# Tuning a minibinder against a 4VR domain protein

A phenylalanine sits on one of the target's helices, with leucines, an isoleucine and a tyrosine for neighbors and positively charged side chains nearby. This patch, on a 4-vinyl reductase (4VR) domain-containing protein from Myxococcota, was the site for an 82-residue helical minibinder.

Target sequence: MATGAAEVGKVKGSAVTSRVRYIREHADEAVYQSIKEQLAPAHRALLDTGILPHAWVPFELFVDLNVNADAVLGTGDLSLCREMGRFGATVTLPTLYRIFLRLGSVGFILRKASRLWSVHYDSGALEVEMGDHRARLTIRDLDTPHPAHCLSVTGWAEGAGSLTGAKMDRAEETRCRTRGDPACQIEVAWRD

Starting binder: GKKELLKIIKELLDSLRKLRKANKGDKDMSKALSKFLAVIDKEYDKLSKSDDDDDDDLVKKVREKVRKKMDKFFDKHFDFNQ

Computed backbone of the complex, before any changes:
Amino acid sequence: MATGAAEVGKVKGSAVTSRVRYIREHADEAVYQSIKEQLAPAHRALLDTGILPHAWVPFELFVDLNVNADAVLGTGDLSLCREMGRFGATVTLPTLYRIFLRLGSVGFILRKASRLWSVHYDSGALEVEMGDHRARLTIRDLDTPHPAHCLSVTGWAEGAGSLTGAKMDRAEETRCRTRGDPACQIEVAWRD
Amino acid sequence: GKKELLKIIKELLDSLRKLRKANKGDKDMSKALSKFLAVIDKEYDKLSKSDDDDDDDLVKKVREKVRKKMDKFFDKHFDFNQ
Repeated sequence: MATGAAEVGKVKGSAVTSRVRYIREHADEAVYQSIKEQLAPAHRALLDTGILPHAWVPFELFVDLNVNADAVLGTGDLSLCREMGRFGATVTLPTLYRIFLRLGSVGFILRKASRLWSVHYDSGALEVEMGDHRARLTIRDLDTPHPAHCLSVTGWAEGAGSLTGAKMDRAEETRCRTRGDPACQIEVAWRD
Repeated sequence: GKKELLKIIKELLDSLRKLRKANKGDKDMSKALSKFLAVIDKEYDKLSKSDDDDDDDLVKKVREKVRKKMDKFFDKHFDFNQ
């Protein structure tokens, strides 16, 4: 039997399953099915077979799902992608890890994410520059960046920080490769 | 404070025990979890048996030790969110 070669970037399946969960919780099964009908046939097929949170899936499936969820549930300007990223940070982590995070700080979480980027993506890197109650996140060398993903990471940073109990005053993408900048950069700021 | 940290550690212990039960067939993971549970359980006991008035230093030390042990455990046995 023919096997598919891995020629595209990959993302952890939990990123996809968190978006499916968002759709079902904020709408219903019928809306989820209508979103699936808008996806590329290969992406729809992957969702139909079931996605394990720890498996690697095409990055383009993640993008396709986010774009079409925004088109159907959102306003079509990708703004829902930020909200879905925030949701993903707060609900996809196992209970044990969420308990653990209550012992940490926003800076701890963000530096951890930097160390664990390769757990979730098979390309690129996340750099974190820390300041006093602020940080700059820089995404470098991701194979095929997309605005939906950029907004999703922005929302994720906001959501992850809030798990410590901090008030996240700022989570904003200030640079983006999809707009011609040399890297994607996200600025965060918080109060304890 | 002391009471909030005790609550967090108790929830952590309960969750780790459930994880060990779920991984009963994985001898290496079960062994690792048992050793880890022993360390965390000892810190819980230390904190729960302390007198009230000098808790600040102990609370800080226990919090930091548990956090460090958890971080090492996740780095060694999970890819971030397992």

All structures and binding outcomes here were predicted by a model, and none was measured.

At the start, the binder's helix 1 lay against target L96, I99, R102 and L103, while helix 3 covered that phenylalanine, F100, and reached target K112 and R115. Each mutant was made from the best design so far, the parent, and compared with it. Below, residues numbered up to 82 are the binder's, and higher numbers are the target's.

## I8A

Binder I8, in helix 1, rested against target R102 and L103. Trimming it to alanine was expected to reduce affinity. The mutant could not be placed reliably on the target, which suggested that a methyl group was too small to replace isoleucine's packing.

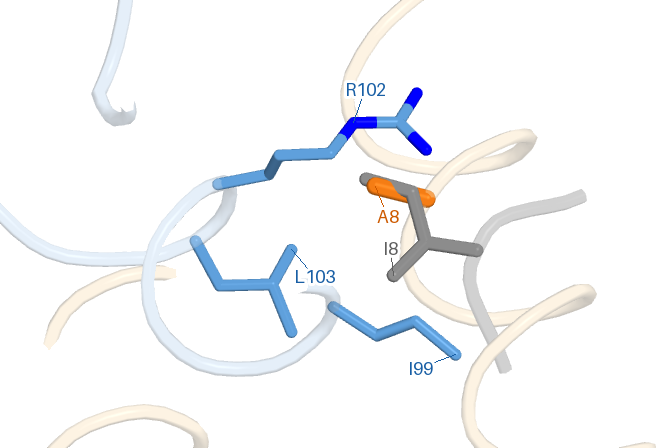
I8A, with the old side chain in gray, the new one in orange, and target I99, R102 and L103 in blue. The close-ups each come from a single predicted structure, whose polar contacts are dashed; the text goes by what most predictions agree on, which may be fewer bonds.

## D75F+Q82L

Binder D75 formed salt bridges with target K112 and R115, while the terminal Q82 had no steady partner. Making both hydrophobic was disfavored by the calculation. No dependable binding geometry emerged. Lost charge pairing was a plausible cause, though the two effects could not be separated.

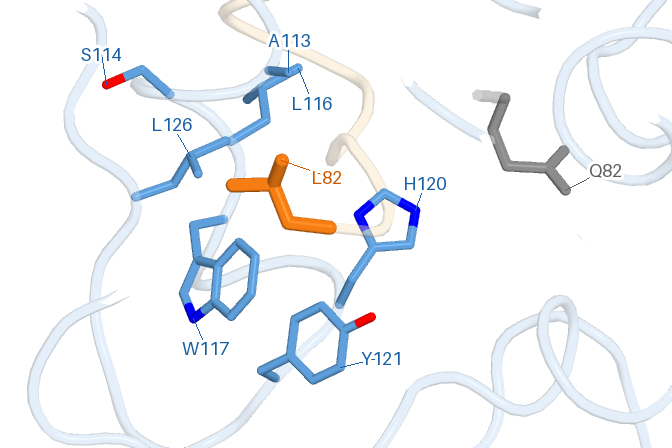
Q82L, laid onto the parent's pose, with target residues including L116, W117 and H120.

## I8N+V66A

Binder I8 and V66 both met target L103, and I8 also touched R102. This pair of substitutions came out behind in the prediction. The binder's position became uncertain, perhaps because both changes withdrew nonpolar surface from around the same leucine.

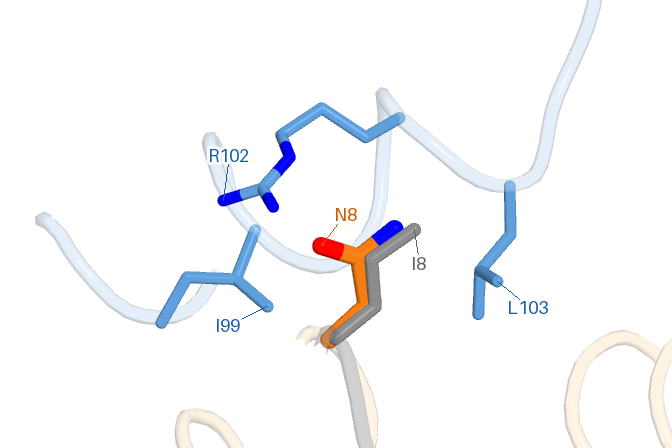
I8N, laid onto the parent's pose, beside target I99, R102 and L103.

## V66T

Binder V66, lying against target L103 from helix 3, was exchanged for the similarly shaped threonine. Predicted affinity rose, and the mutant became the parent. T66 kept the L103 contact, so the contacts did not explain the gain.

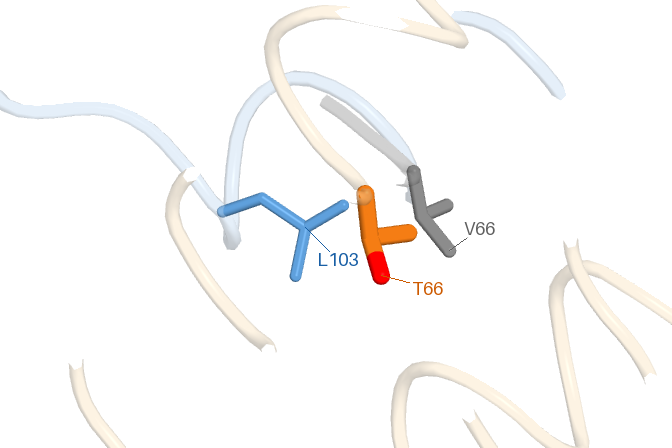
V66T next to target L103.

## I8V+D71G

Binder I8 touched target R102 and L103, while D71 lay against F100 and F108 and paired with K112. Shrinking both was computed to be unfavorable. V8 kept its partners, but G71 only grazed F100, which binder R67 now contacted. Losing the side chain at 71 may have mattered, as may glycine's tendency to loosen helices, but neither substitution was tested alone.

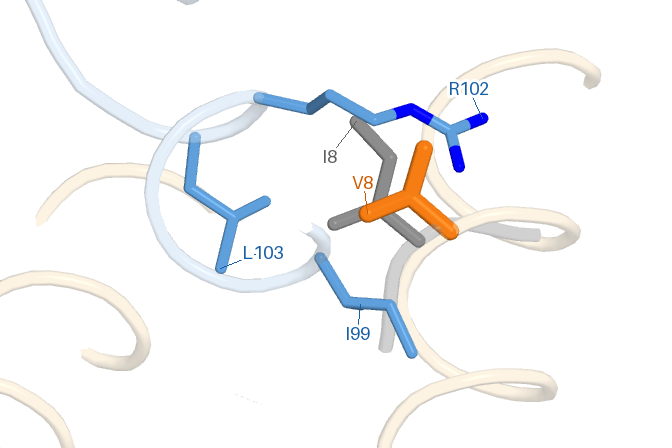
I8V with target I99, R102 and L103.

## L5V

Binder L5 only brushed target L103. With valine there, predicted affinity fell. The light contact remained, and binder R63 gained a hydrogen bond to the L103 backbone, leaving no evident reason at the interface for the decline.

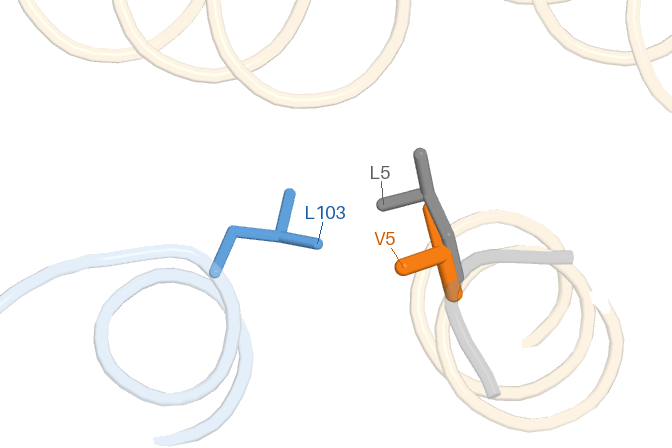
L5V near target L103.

## I8V+S15L

Valine again replaced binder I8 against target R102 and L103, this time with leucine replacing S15, which skimmed L96 and I99. The mutant came out far behind in the prediction and had no trustworthy placement. Removing bulk at one point and adding it at another may have unseated helix 1.

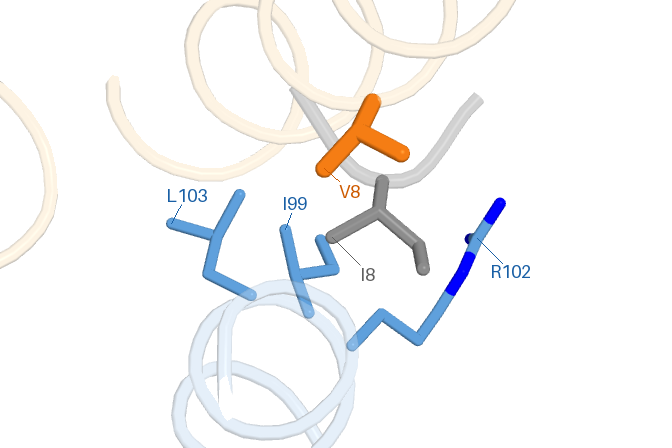
I8V alongside target I99, R102 and L103.

## N81L

Binder N81, at the end of helix 3, made no lasting contact with the target. Leucine there was expected to enhance affinity and was carried forward with V66T.

L81 itself only grazed target P94 and L96. However, binder F78 gained contacts with R115 and L116, and Q82 with V119, while E11 lost its packing against I99. The benefit probably came from the whole helix end settling differently.

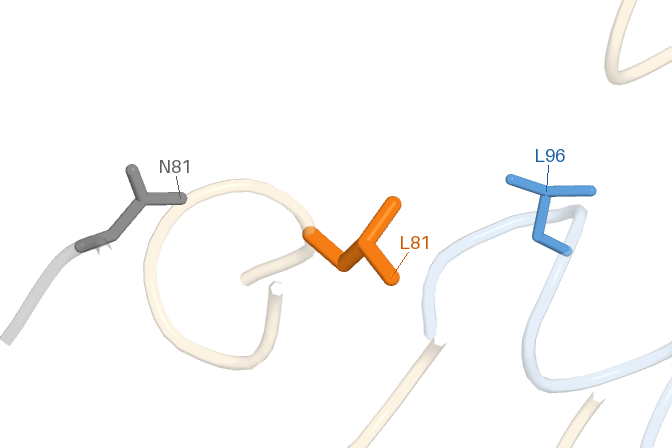
N81L near target L96, with the old binder laid onto the new pose.

## L5A

Binder L5, still in glancing contact with target L103, was cut back to alanine. The calculation disfavored the change. A5 had no steady target contact. Since valine had also fallen short while keeping that touch, leucine's size may have helped support the binder's own structure.

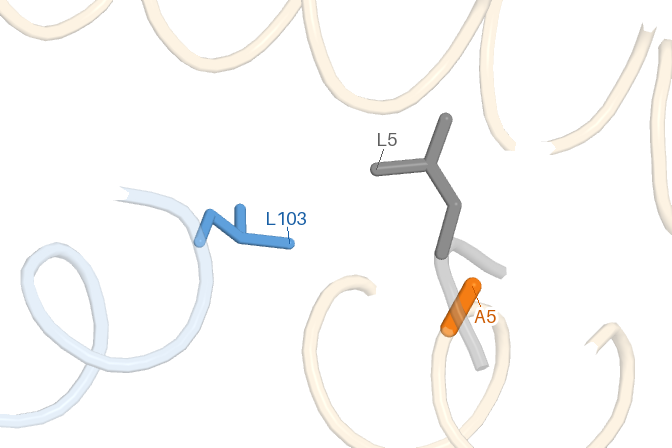
L5A with target L103.

## L12V

Binder L12 sat against target I99. Substituting valine lowered predicted affinity. V12 still reached I99, so any explanation had to be subtler: a shorter, beta-branched side chain may have fitted less snugly or suited the helix less well.

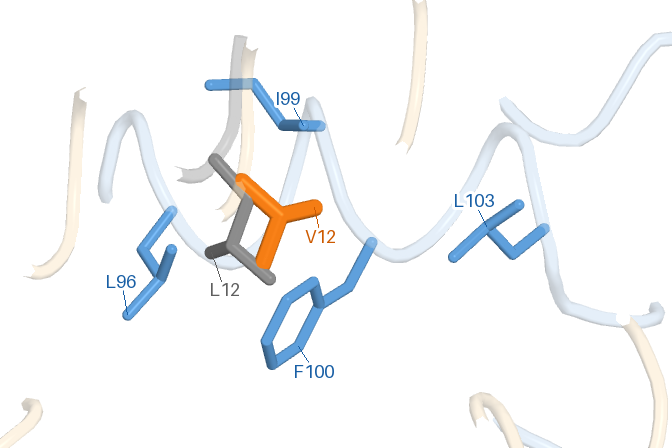
L12V among target L96, I99, F100 and L103.

## D75Y

Binder D75, salt-bridged to target K112 and R115, was now changed on its own. Tyrosine was computed to be unfavorable. It lost both bridges and made only faint contact with R115. Together with the earlier D75F mutant, this suggested that these basic residues preferred a carboxylate to an aromatic ring here.

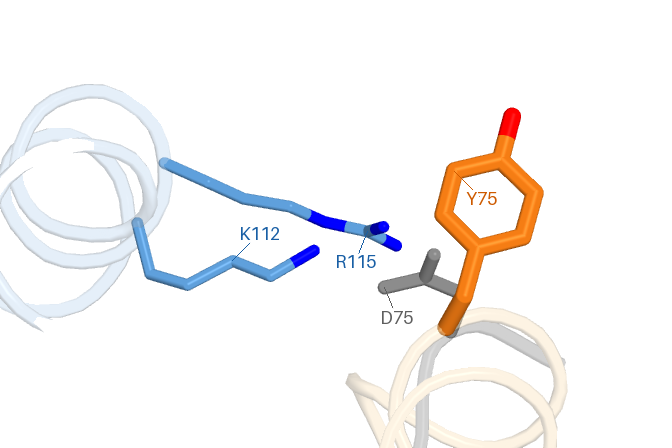
D75Y facing target K112 and R115.

## S15D

Binder S15 lightly touched target T95, L96 and I99. Aspartate in its place was expected to reduce affinity. D15 pressed against I99, likely an expensive spot for a charge, which would shed water without finding a partner.

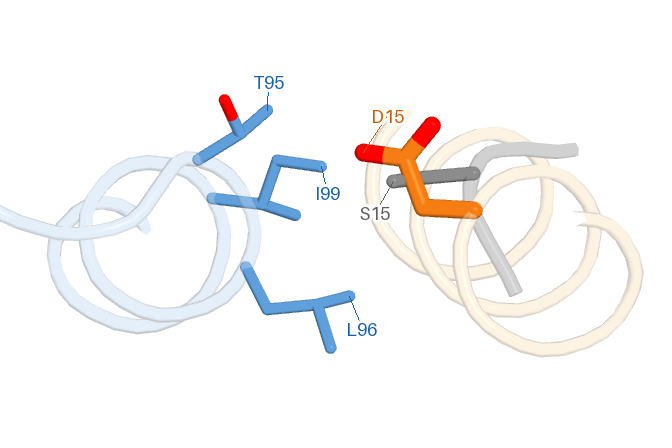
S15D beside target T95, L96 and I99.

## F78M

Binder F78 spanned target R115, L116 and V119. The methionine mutant trailed the parent in the prediction. M78 retained only R115, suggesting that the broad ring was needed to cover the neighboring hydrophobic side chains.

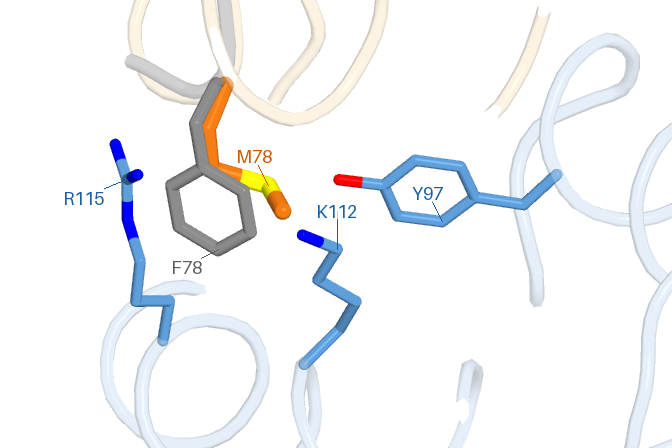
F78M with target Y97, K112 and R115, the old binder laid onto the new pose.

## K18G+D71E

Binder K18 had no steady target partner, whereas D71 touched target F108 and formed a salt bridge with K112. The pair was favored by the calculation, and both substitutions joined the parent.

G18 stayed out of contact. E71 lay against F100 and F108 without the salt bridge, binder L12 and R67 gained contacts with F100, and E11 regained I99. Glutamate's extra methylene may have improved packing on the rings, but a contribution from K18G could not be excluded.

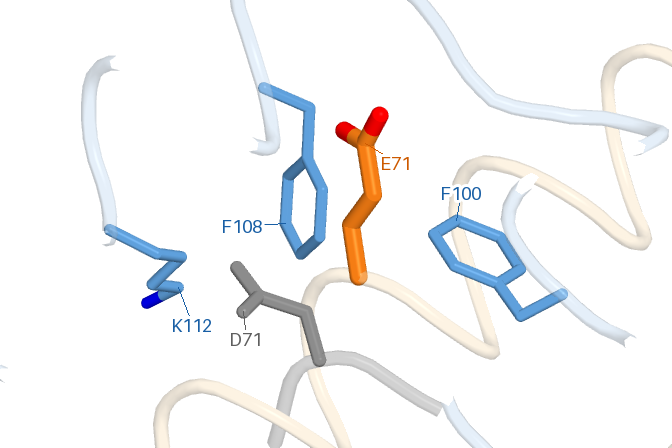
D71E with target F100, F108 and K112.

## F74M

Binder F74 was nestled among target L96, Y97, F100 and F108. Methionine came out ahead in the prediction and was kept.

M74 held the aromatic partners but gave up L96. Binder L81 now settled against L96 and Y97, while Q82 lost a hydrogen bond to Y97. A flexible side chain may have fitted among the rings more easily, letting L81 move closer.

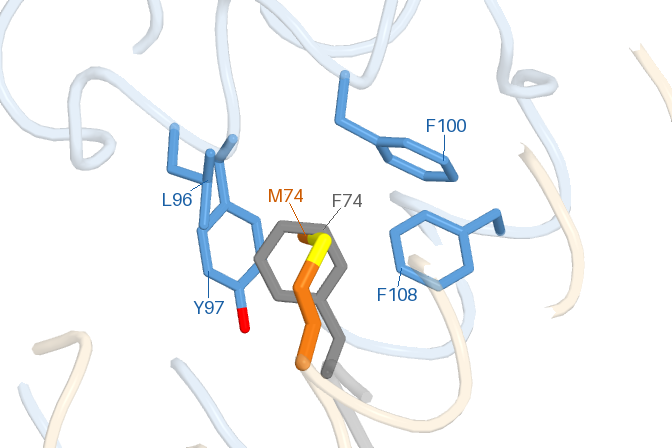
F74M amid target L96, Y97, F100 and F108.

## L12V, revisited

Binder L12 now touched target F100 as well as I99. With valine in this parent, predicted affinity fell sharply. V12 reached only I99, and binder E11 lost its own I99 contact. The same substitution probably cost more because leucine had come to do more.

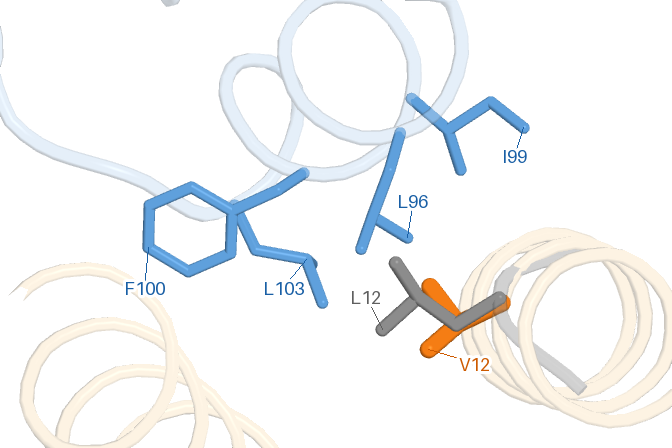
L12V with target L96, I99, F100 and L103.

## I9S

Binder I9, in helix 1, had no consistent contact with the target. Serine was strongly disfavored by the calculation.

S9 made no steady contact either, yet the interface shifted. Binder E11, T66 and R67 lost their packing on I99, L103 and F100, respectively, while F36 met F100, M70 met L103 and Q82 hydrogen-bonded to Y97. I9 may have braced the binder's core, holding its helices in register.

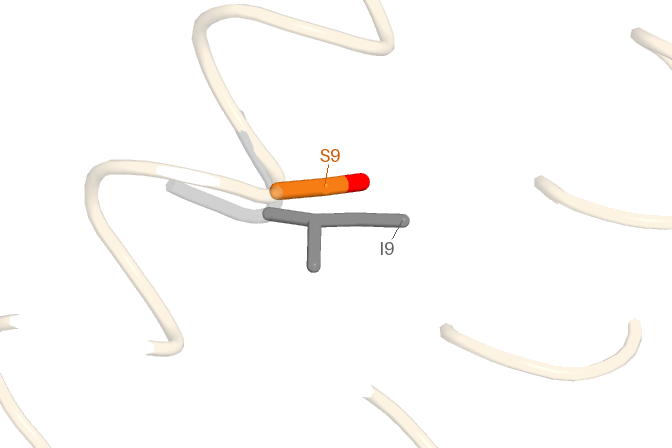
I9S, with no target residue close enough to be drawn.

## The whole complex

The best design carried K18G+V66T+D71E+F74M+N81L. It came out far ahead of the starting binder in the prediction, with a confidently modelled interface.

Its sequence: GKKELLKIIKELLDSLRGLRKANKGDKDMSKALSKFLAVIDKEYDKLSKSDDDDDDDLVKKVREKTRKKMEKFMDKHFDFLQ

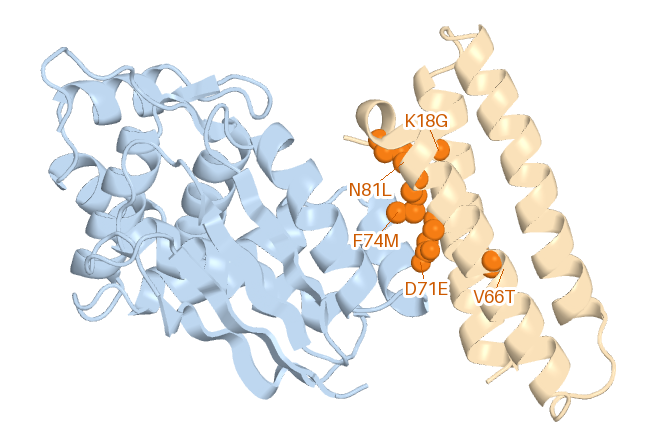
The final complex, with the target in pale blue, the binder in pale orange and side chains that differ from the start as orange spheres.

## What this target wants from a binder

The predictions favored broad nonpolar coverage around target F100. On binder helix 1, that meant isoleucine at 8 against R102 and L103, and leucine at 12 reaching I99 and F100. Binder L16 and M70 added packing and E11 paired with R102, though none of these was varied.

On helix 3, the calculation preferred threonine at 66 beside target L103, flexible methionine at 74 among the aromatic rings, phenylalanine at 78 across R115, L116 and V119, and leucine at 81 against L96 and Y97. It also favored keeping aspartate at 75 to pair with K112. Glutamate at 71, lying on F100 and F108, was favored in combination with K18G.

The predictions argued against shortening binder positions 8 and 12, putting an aromatic ring at 75, or placing a negative charge at 15 beside target I99. They also disfavored shrinking binder L5 or making I9 small and polar, even though those residues had little or no contact with the target.